The target is a transcriptional regulator from Alphaproteobacteria.

Target sequence: MTLTCQFEPTVKARADRDPEFRRALVAEAVNSFVEGDIATMKTLLRDYINATDGFDAVAGTLGKSSKSLMRSLGPKGNPQLDTLAPLMAYAARRERIGGFTVVAAG

Starting binder: MDEELERELRRLESFGVPSSAFEDLAEYYQERAEFYRRMGDEESEEMARKLVRRFKYRAALARLIEEARQ

Backbone model:
């Protein structure tokens, strides 16, 4: 029995109630990627998947096996851009994020 | 310093996430960190506590944006 499995139903209940909770997860995953903090990005994307459709459904949409997607987003995983880009597109579409606007510092 | 804060505020505005959502996430990861601590999962606890700090920071930035719009 894994402790993270027991915790997942709690995060889904919160995420189902509050779309801003889900958007915040996606926003911070993007922030982490931009900052080069890939470990944090992977953790947030895993949590987002578990809080929404789950690995079986999301992996199916991406044309991947659930185990392959889990491994690639795991602590030692190194997901390819061909995995990350469709995953981010899926999340952005689901959360109605149209895009990002880059603002120059200064 | 002001430029760093302004850049962070603009990043938050592009997502439109309210401070309350970031506060809820900080609370969620606080609970998750405590769960991992009790189970002895040090790596997961450390990551969860990192996320508590990040979401508290995001909540503070979002609050500044909300107050500035008054």

All structures and effects on binding described here are computed, and none has been tested by experiment.

The first step is E3D/R10F, in the binder's first helix, where Glu3 grazes target Gly106 and Arg10 rests on target Val103. The pair is predicted to render the binder less potent. Asp3 finds no steady partner and Phe10 lies against target Asn31. Binder Phe15 loses target Arg23, Ala27 and Ile97, so a disturbed fit there may be the cost. The starting design remains the running best.

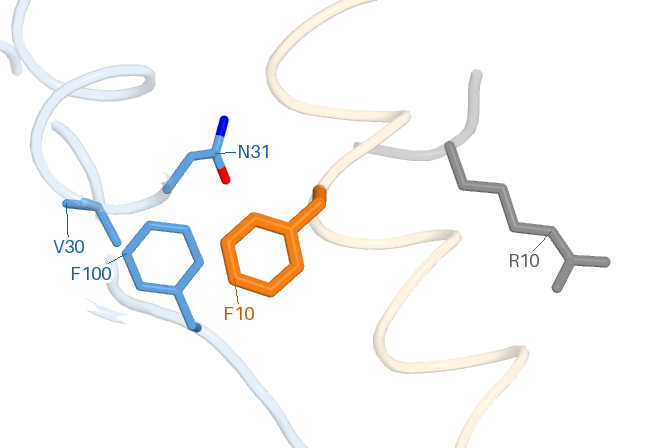
R10F near target Val30, Asn31 and Phe100, with the old binder laid onto the new pose, the old side chain gray, the new one orange and target residues blue. In every panel, a dashed line is a polar contact in that particular model; the text counts only contacts that most of the models share.

Next comes R11E/F15H/L51F/R54F. Binder Arg11 hydrogen-bonds to target Asn31, and Phe15 sits among target Ala27, Val30, Ile97 and Phe100. In the third helix, Leu51 touches target Leu44 and Arg54 forms salt bridges with target Glu28, Glu35 and Asp37. With these substitutions, the binder is predicted to grip far worse, and no reliable pose emerges. Losing two positive charges near an acidic patch could contribute, but the four effects cannot be separated.

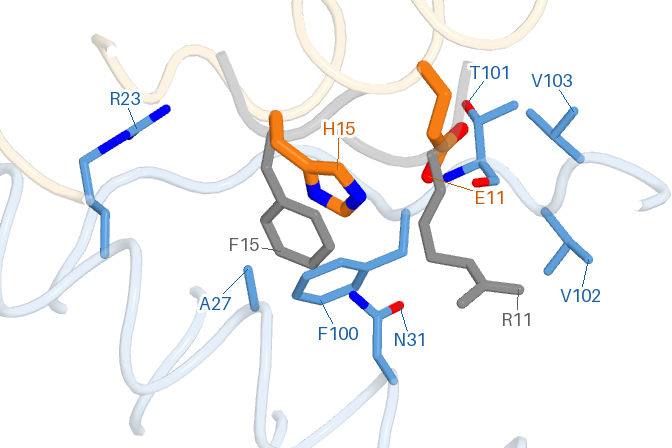
F15H and R11E, with target Arg23, Ala27, Asn31 and Phe100 to Val103.

D24G/Y36R alters the second helix. Binder Asp24 lies on target Phe21, close to the like charge of target Asp18, and Tyr36 touches target Thr4. Were the binder to take on both, the expected result would be improved binding. Gly24 only brushes the target, while Arg36 forms a salt bridge with target Glu8. Relieved repulsion and the new charge pair are both plausible reasons. This becomes the running best.

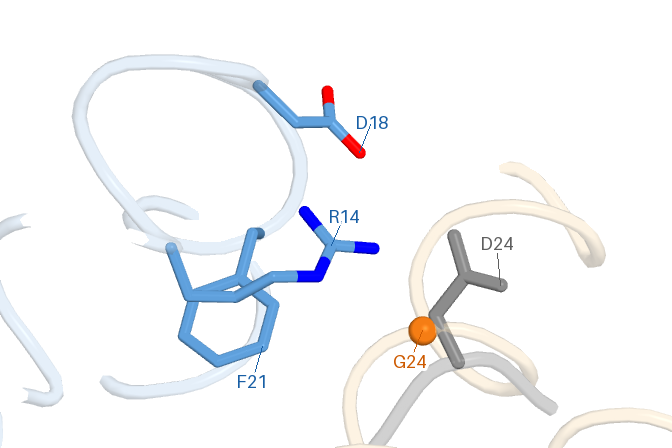
D24G, with target Arg14, Asp18 and Phe21.

F15Y/L25I changes binder Phe15, in its largely nonpolar pocket, and Leu25, which lies on target Phe21, Ala24 and Leu25. If the binder undergoes both, its complex is predicted to form far less readily. Ile25 keeps the same partners, but Tyr15 leaves target Val30, Ile97 and Phe100 and hydrogen-bonds to target Glu28 and Asn31. The hydroxyl may draw the ring out of the pocket.

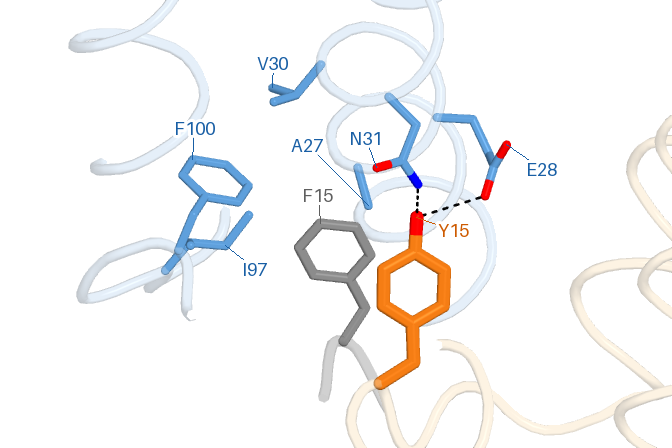
F15Y, with target Ala27, Glu28, Val30, Asn31, Ile97 and Phe100.

L25E/F55R replaces binder Leu25 on that same patch and Phe55, which contacts target Glu28 and Leu44. Edited this way, the binder is expected to bind far less strongly. The model cannot place it with confidence. Burying two charges against mostly hydrophobic surface is a likely difficulty.

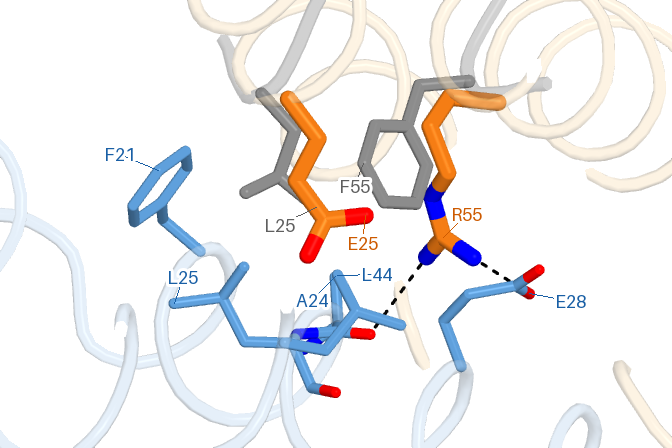
L25E and F55R, with target Phe21, Ala24, Leu25, Glu28 and Leu44.

R36Y/R58S removes two binder salt bridges, from Arg36 to target Glu8 and from Arg58 to target Glu28 and Glu35. The substitutions render the binder more potent in the prediction. The restored Tyr36 has no steady contact, and Ser58 hydrogen-bonds to target Glu28. Binder Arg11 gains target Val34, and the backbone of binder Gly16 bonds to target Arg23. A smaller residue at 58 may let the first helix settle. Both are carried forward.

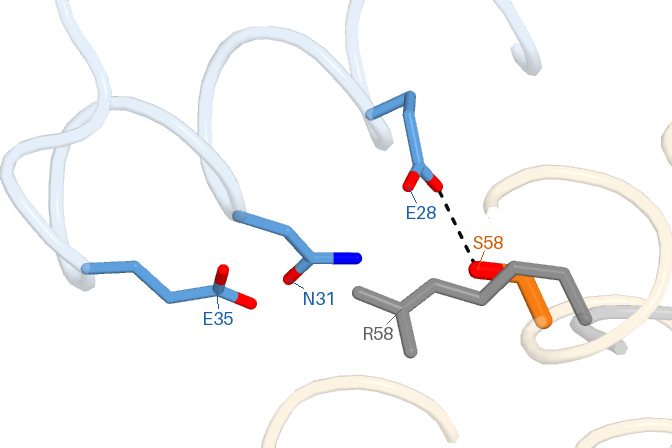
R58S, with target Glu28, Asn31 and Glu35.

L12H/L25G/Y28Q/R54K spans all three helices. Binder Leu12 skims target Asn31, Leu25 covers the patch around target Phe21, Tyr28 lies on target Phe7 and Val11, and Arg54 pairs with the three acids. With these changes, the modelled binder grips better. His12 hydrogen-bonds to target Asn31, and Gln28 to target Arg14 and the Thr10 backbone. Gly25 makes little contact, and Lys54 keeps only the bridge to target Glu35. Binder Glu27 also gains a bridge to target Arg14. The added polar bonds may outweigh the lost packing, though no substitution is isolated. All four enter the running best.

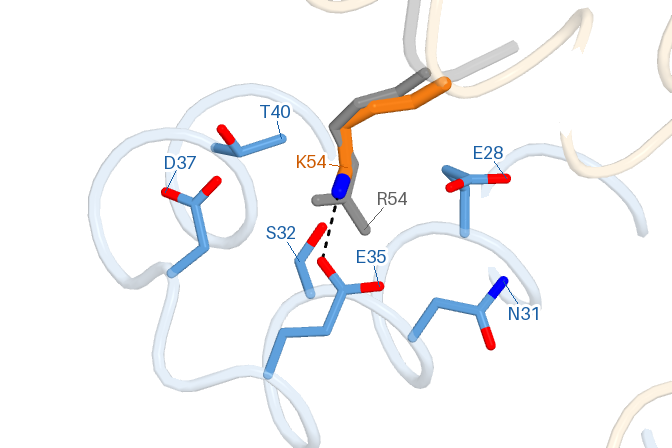
R54K, with target Glu28, Asn31, Ser32, Glu35, Asp37 and Thr40.

In P18E/F22Q, the binder's loop residue Pro18 starts against target Glu20, and Phe22 against target Ala24 and Ala27. Adopting the pair would bring a predicted loss of binding. Both new residues hardly reach the target. Glutamate is probably a poor neighbour for another acid, and glutamine a poor cover for alanines.

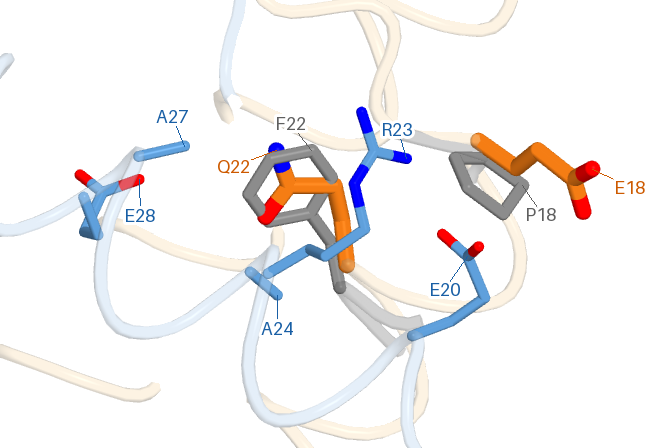
F22Q and P18E, with target Glu20, Arg23, Ala24, Ala27 and Glu28.

E8K/F15L changes binder Glu8, near the like charge of target Glu35, and the pocket residue Phe15. The complex is computed to form about as readily. Lys8 scarcely meets target Glu35, although binder Arg11 now pairs with it. Leu15 retains target Ala27, Val30 and Ile97, suggesting that the pocket does not require a ring. The running best is unchanged.

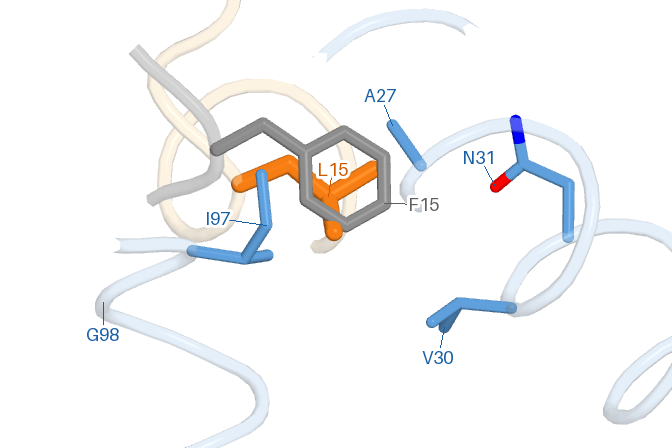
F15L, with target Ala27, Val30, Asn31, Ile97 and Gly98.

F15I/E27D/F35Y/K54L again involves binder Phe15, along with Glu27 (bridged to target Arg14), Phe35 (on target Phe7) and Lys54 (bridged to target Glu35). This version is predicted to bind much less strongly. Ile15 loses target Val30 and Ile97, Tyr35 shifts to target Thr4, and neither Asp27 nor Leu54 keeps its salt bridge. The lost charge pairs and a poorer pocket fit could each matter.

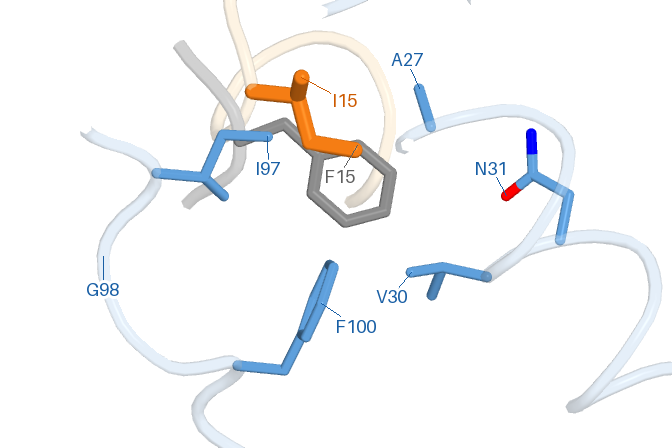
F15I, with target Ala27, Val30, Asn31, Ile97, Gly98 and Phe100.

E8K/S14K reverses the binder charge near target Glu35 and replaces Ser14, whose backbone bonds to that of target Gly98. It renders the binder neither more nor less potent in the model. Lys8 again makes little contact, and Lys14 rests on target Gly99. Both positions seem peripheral, and neither change is kept.

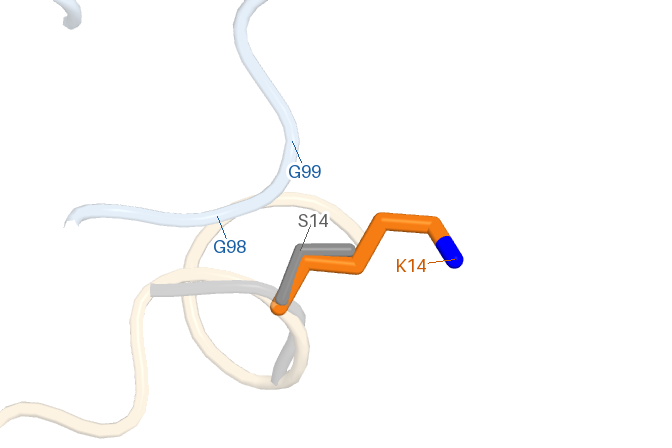
S14K, with target Gly98 and Gly99.

K50R/S58E concerns binder Lys50, which pairs with target Asp37 and hydrogen-bonds to target Thr40, and Ser58, bonded to target Glu28 and Asn31. With it, the binder is expected to grip worse. Arg50 keeps the salt bridge but drops the hydrogen bond. Glu58 still bonds to target Asn31, yet sits beside target Glu28, where repulsion is likely.

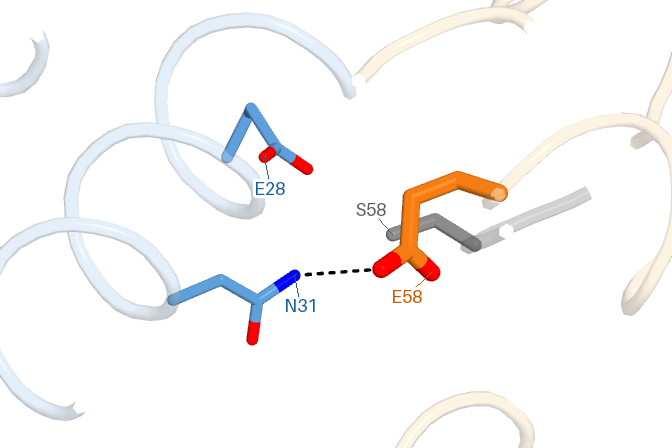
S58E, with target Glu28 and Asn31.

F15L/A21G shrinks binder Phe15 in the pocket and Ala21, which touches target Glu20. Taking on both would leave predicted binding about the same. Leu15 again holds target Ala27, Val30 and Ile97. Gly21 makes only light contact, while binder Ser20 gains a hydrogen bond to target Glu20, perhaps in compensation. The running best stays.

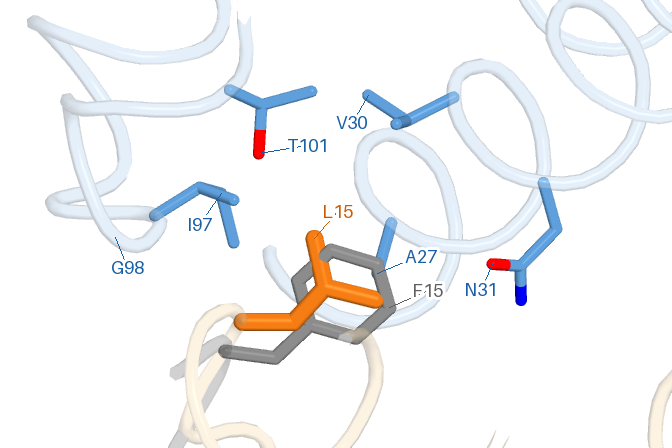
F15L, with target Ala27, Val30, Asn31, Ile97, Gly98 and Thr101.

The next step is G24Y/L51N/F55W/S58N. Binder Gly24 grazes target Arg14, Leu51 touches target Leu44, Phe55 lies across target Ala24, Leu25, Glu28 and Leu44, and Ser58 bonds to target Glu28 and Asn31. The resulting complex is predicted to form much less readily. Tyr24 and Trp55 both reach target Phe21, Asn51 largely loses contact, and Asn58 keeps only target Glu28. Binder Glu27 loses its salt bridge, and Gln28 its bond to target Thr10. The larger rings may push the second helix out of position.

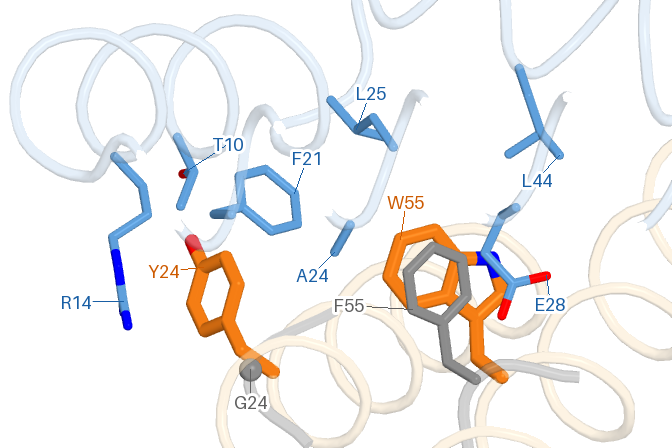
F55W and G24Y, with target Thr10, Arg14, Phe21, Ala24, Leu25, Glu28 and Leu44.

A21G/L51I changes binder Ala21, on target Glu20, and Leu51, on target Leu44. So edited, the binder should bind about as strongly, according to the model. Gly21 behaves as before, and Ile51 touches target Thr40, Thr43 and Leu44. Either aliphatic side chain appears adequate at 51, and the running best is retained.

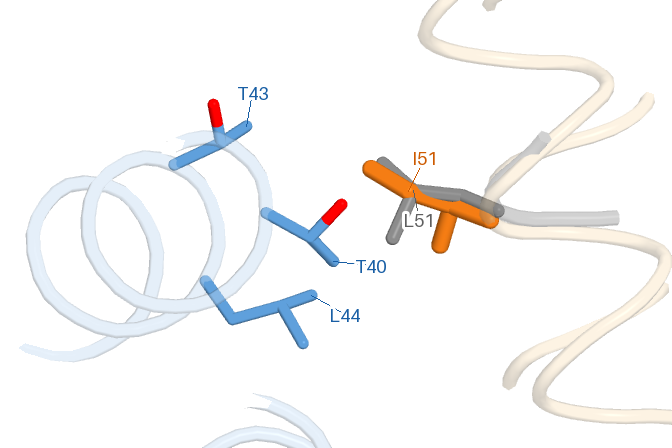
L51I, with target Thr40, Thr43 and Leu44.

P18L/K54Q replaces binder Pro18, against target Glu20, and Lys54, bridged to target Glu35. It is predicted to render the binder far less potent. Leu18 makes little contact. Gln54 hydrogen-bonds to target Glu28 and Ser32 but cannot form a salt bridge, and binder Arg11 loses target Asn31 and Val34. Neutral hydrogen bonds may not replace the charge, and the loop may also miss proline's rigidity.

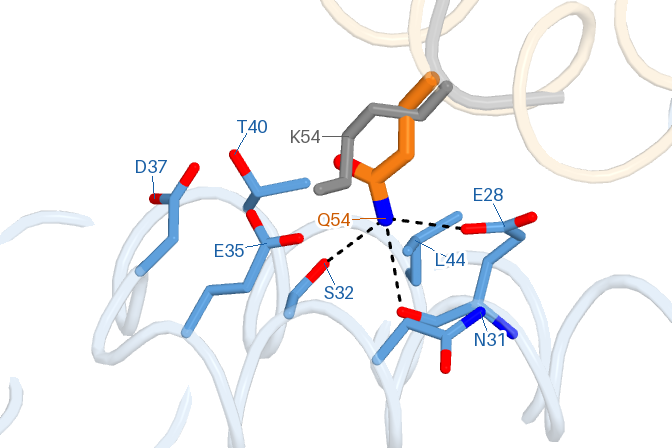
K54Q, with target Glu28, Asn31, Ser32, Glu35, Asp37, Thr40 and Leu44.

F15H/K54R revisits binder Phe15 in the pocket and Lys54 beside the target's acids. With it, the predicted grip is worse. Arg54 pairs with target Glu28 and Glu35, but His15 loses target Val30, Asn31 and Ile97. Since arginine preserves the charge and served in earlier running bests, the polar histidine is the likelier cause.

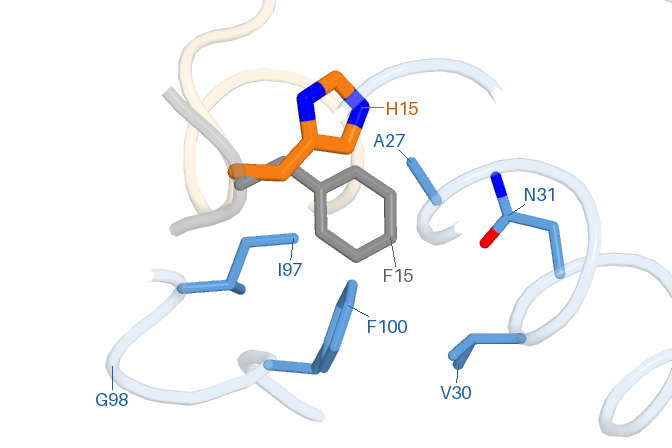
F15H, with target Ala27, Val30, Asn31, Ile97, Gly98 and Phe100.

F15L/Q28V alters binder Phe15 and Gln28, which hydrogen-bonds to target Thr10 and Arg14 and touches target Val11 and Phe21. Were the binder to take these on, essentially no change in binding would be expected. Leu15 keeps its three nonpolar partners, and Val28 packs against target Val11, Arg14 and Phe21 without hydrogen bonds. Packing therefore seems sufficient at 28. Neither substitution is carried forward.

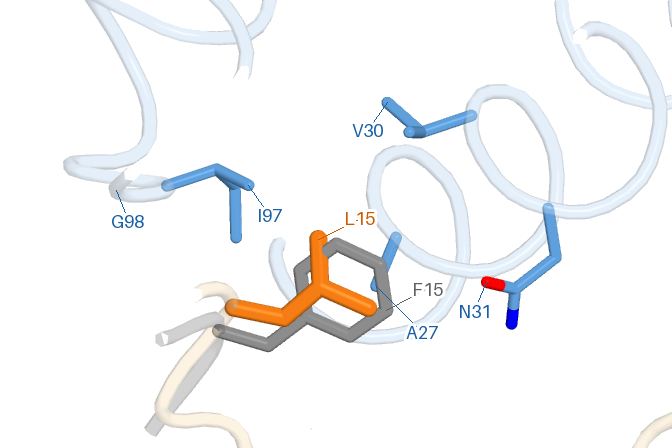
F15L, with target Ala27, Val30, Asn31, Ile97 and Gly98.

The best design overall comes from the seventh step and differs from the start by L12H/D24G/L25G/Y28Q/R54K/R58S. Its predicted binding is far better, and its interface is modelled with confidence.

Final binder: MDEELERELRRHESFGVPSSAFEGGAEQYQERAEFYRRMGDEESEEMARKLVRKFKYSAALARLIEEARQ

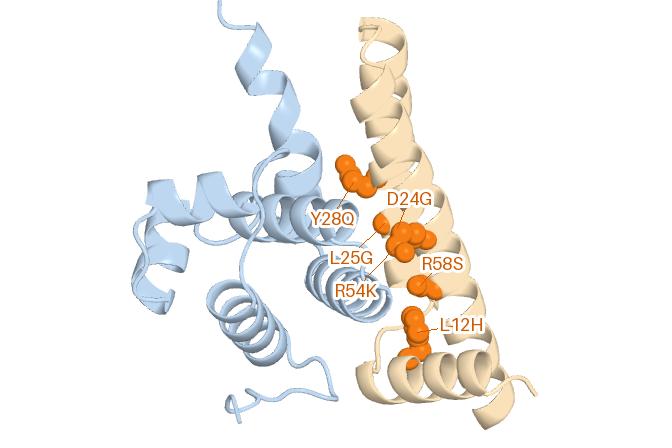
The final complex, with the target pale blue, the binder pale orange and side chains that differ from the start as orange spheres.

The predictions favor phenylalanine or leucine at binder position 15, against target Ala27, Val30 and Ile97. Designs with tyrosine, histidine or isoleucine there fare worse, though always alongside other substitutions. The nonpolar surface running through target Ala24, Leu25 and Leu44 appears to want binder Phe22 and Phe55, with leucine or isoleucine at 51. Near target Phe21, the favored design has glycines at 24 and 25, and glutamine or valine serves at 28.

Around target Glu28, Glu35 and Asp37, the models prefer positive charge at binder positions 50 and 54, with a small, neutral serine at 58. They also favor keeping binder Arg11 and His12 by target Asn31, Pro18 in the loop, and Glu27 opposite target Arg14. Positions 8, 14 and 21 tolerate the changes tried. The things to avoid appear to be acids facing target acids, polar or charged groups on the nonpolar patches, a neutral residue at 54, and extra bulk around target Phe21.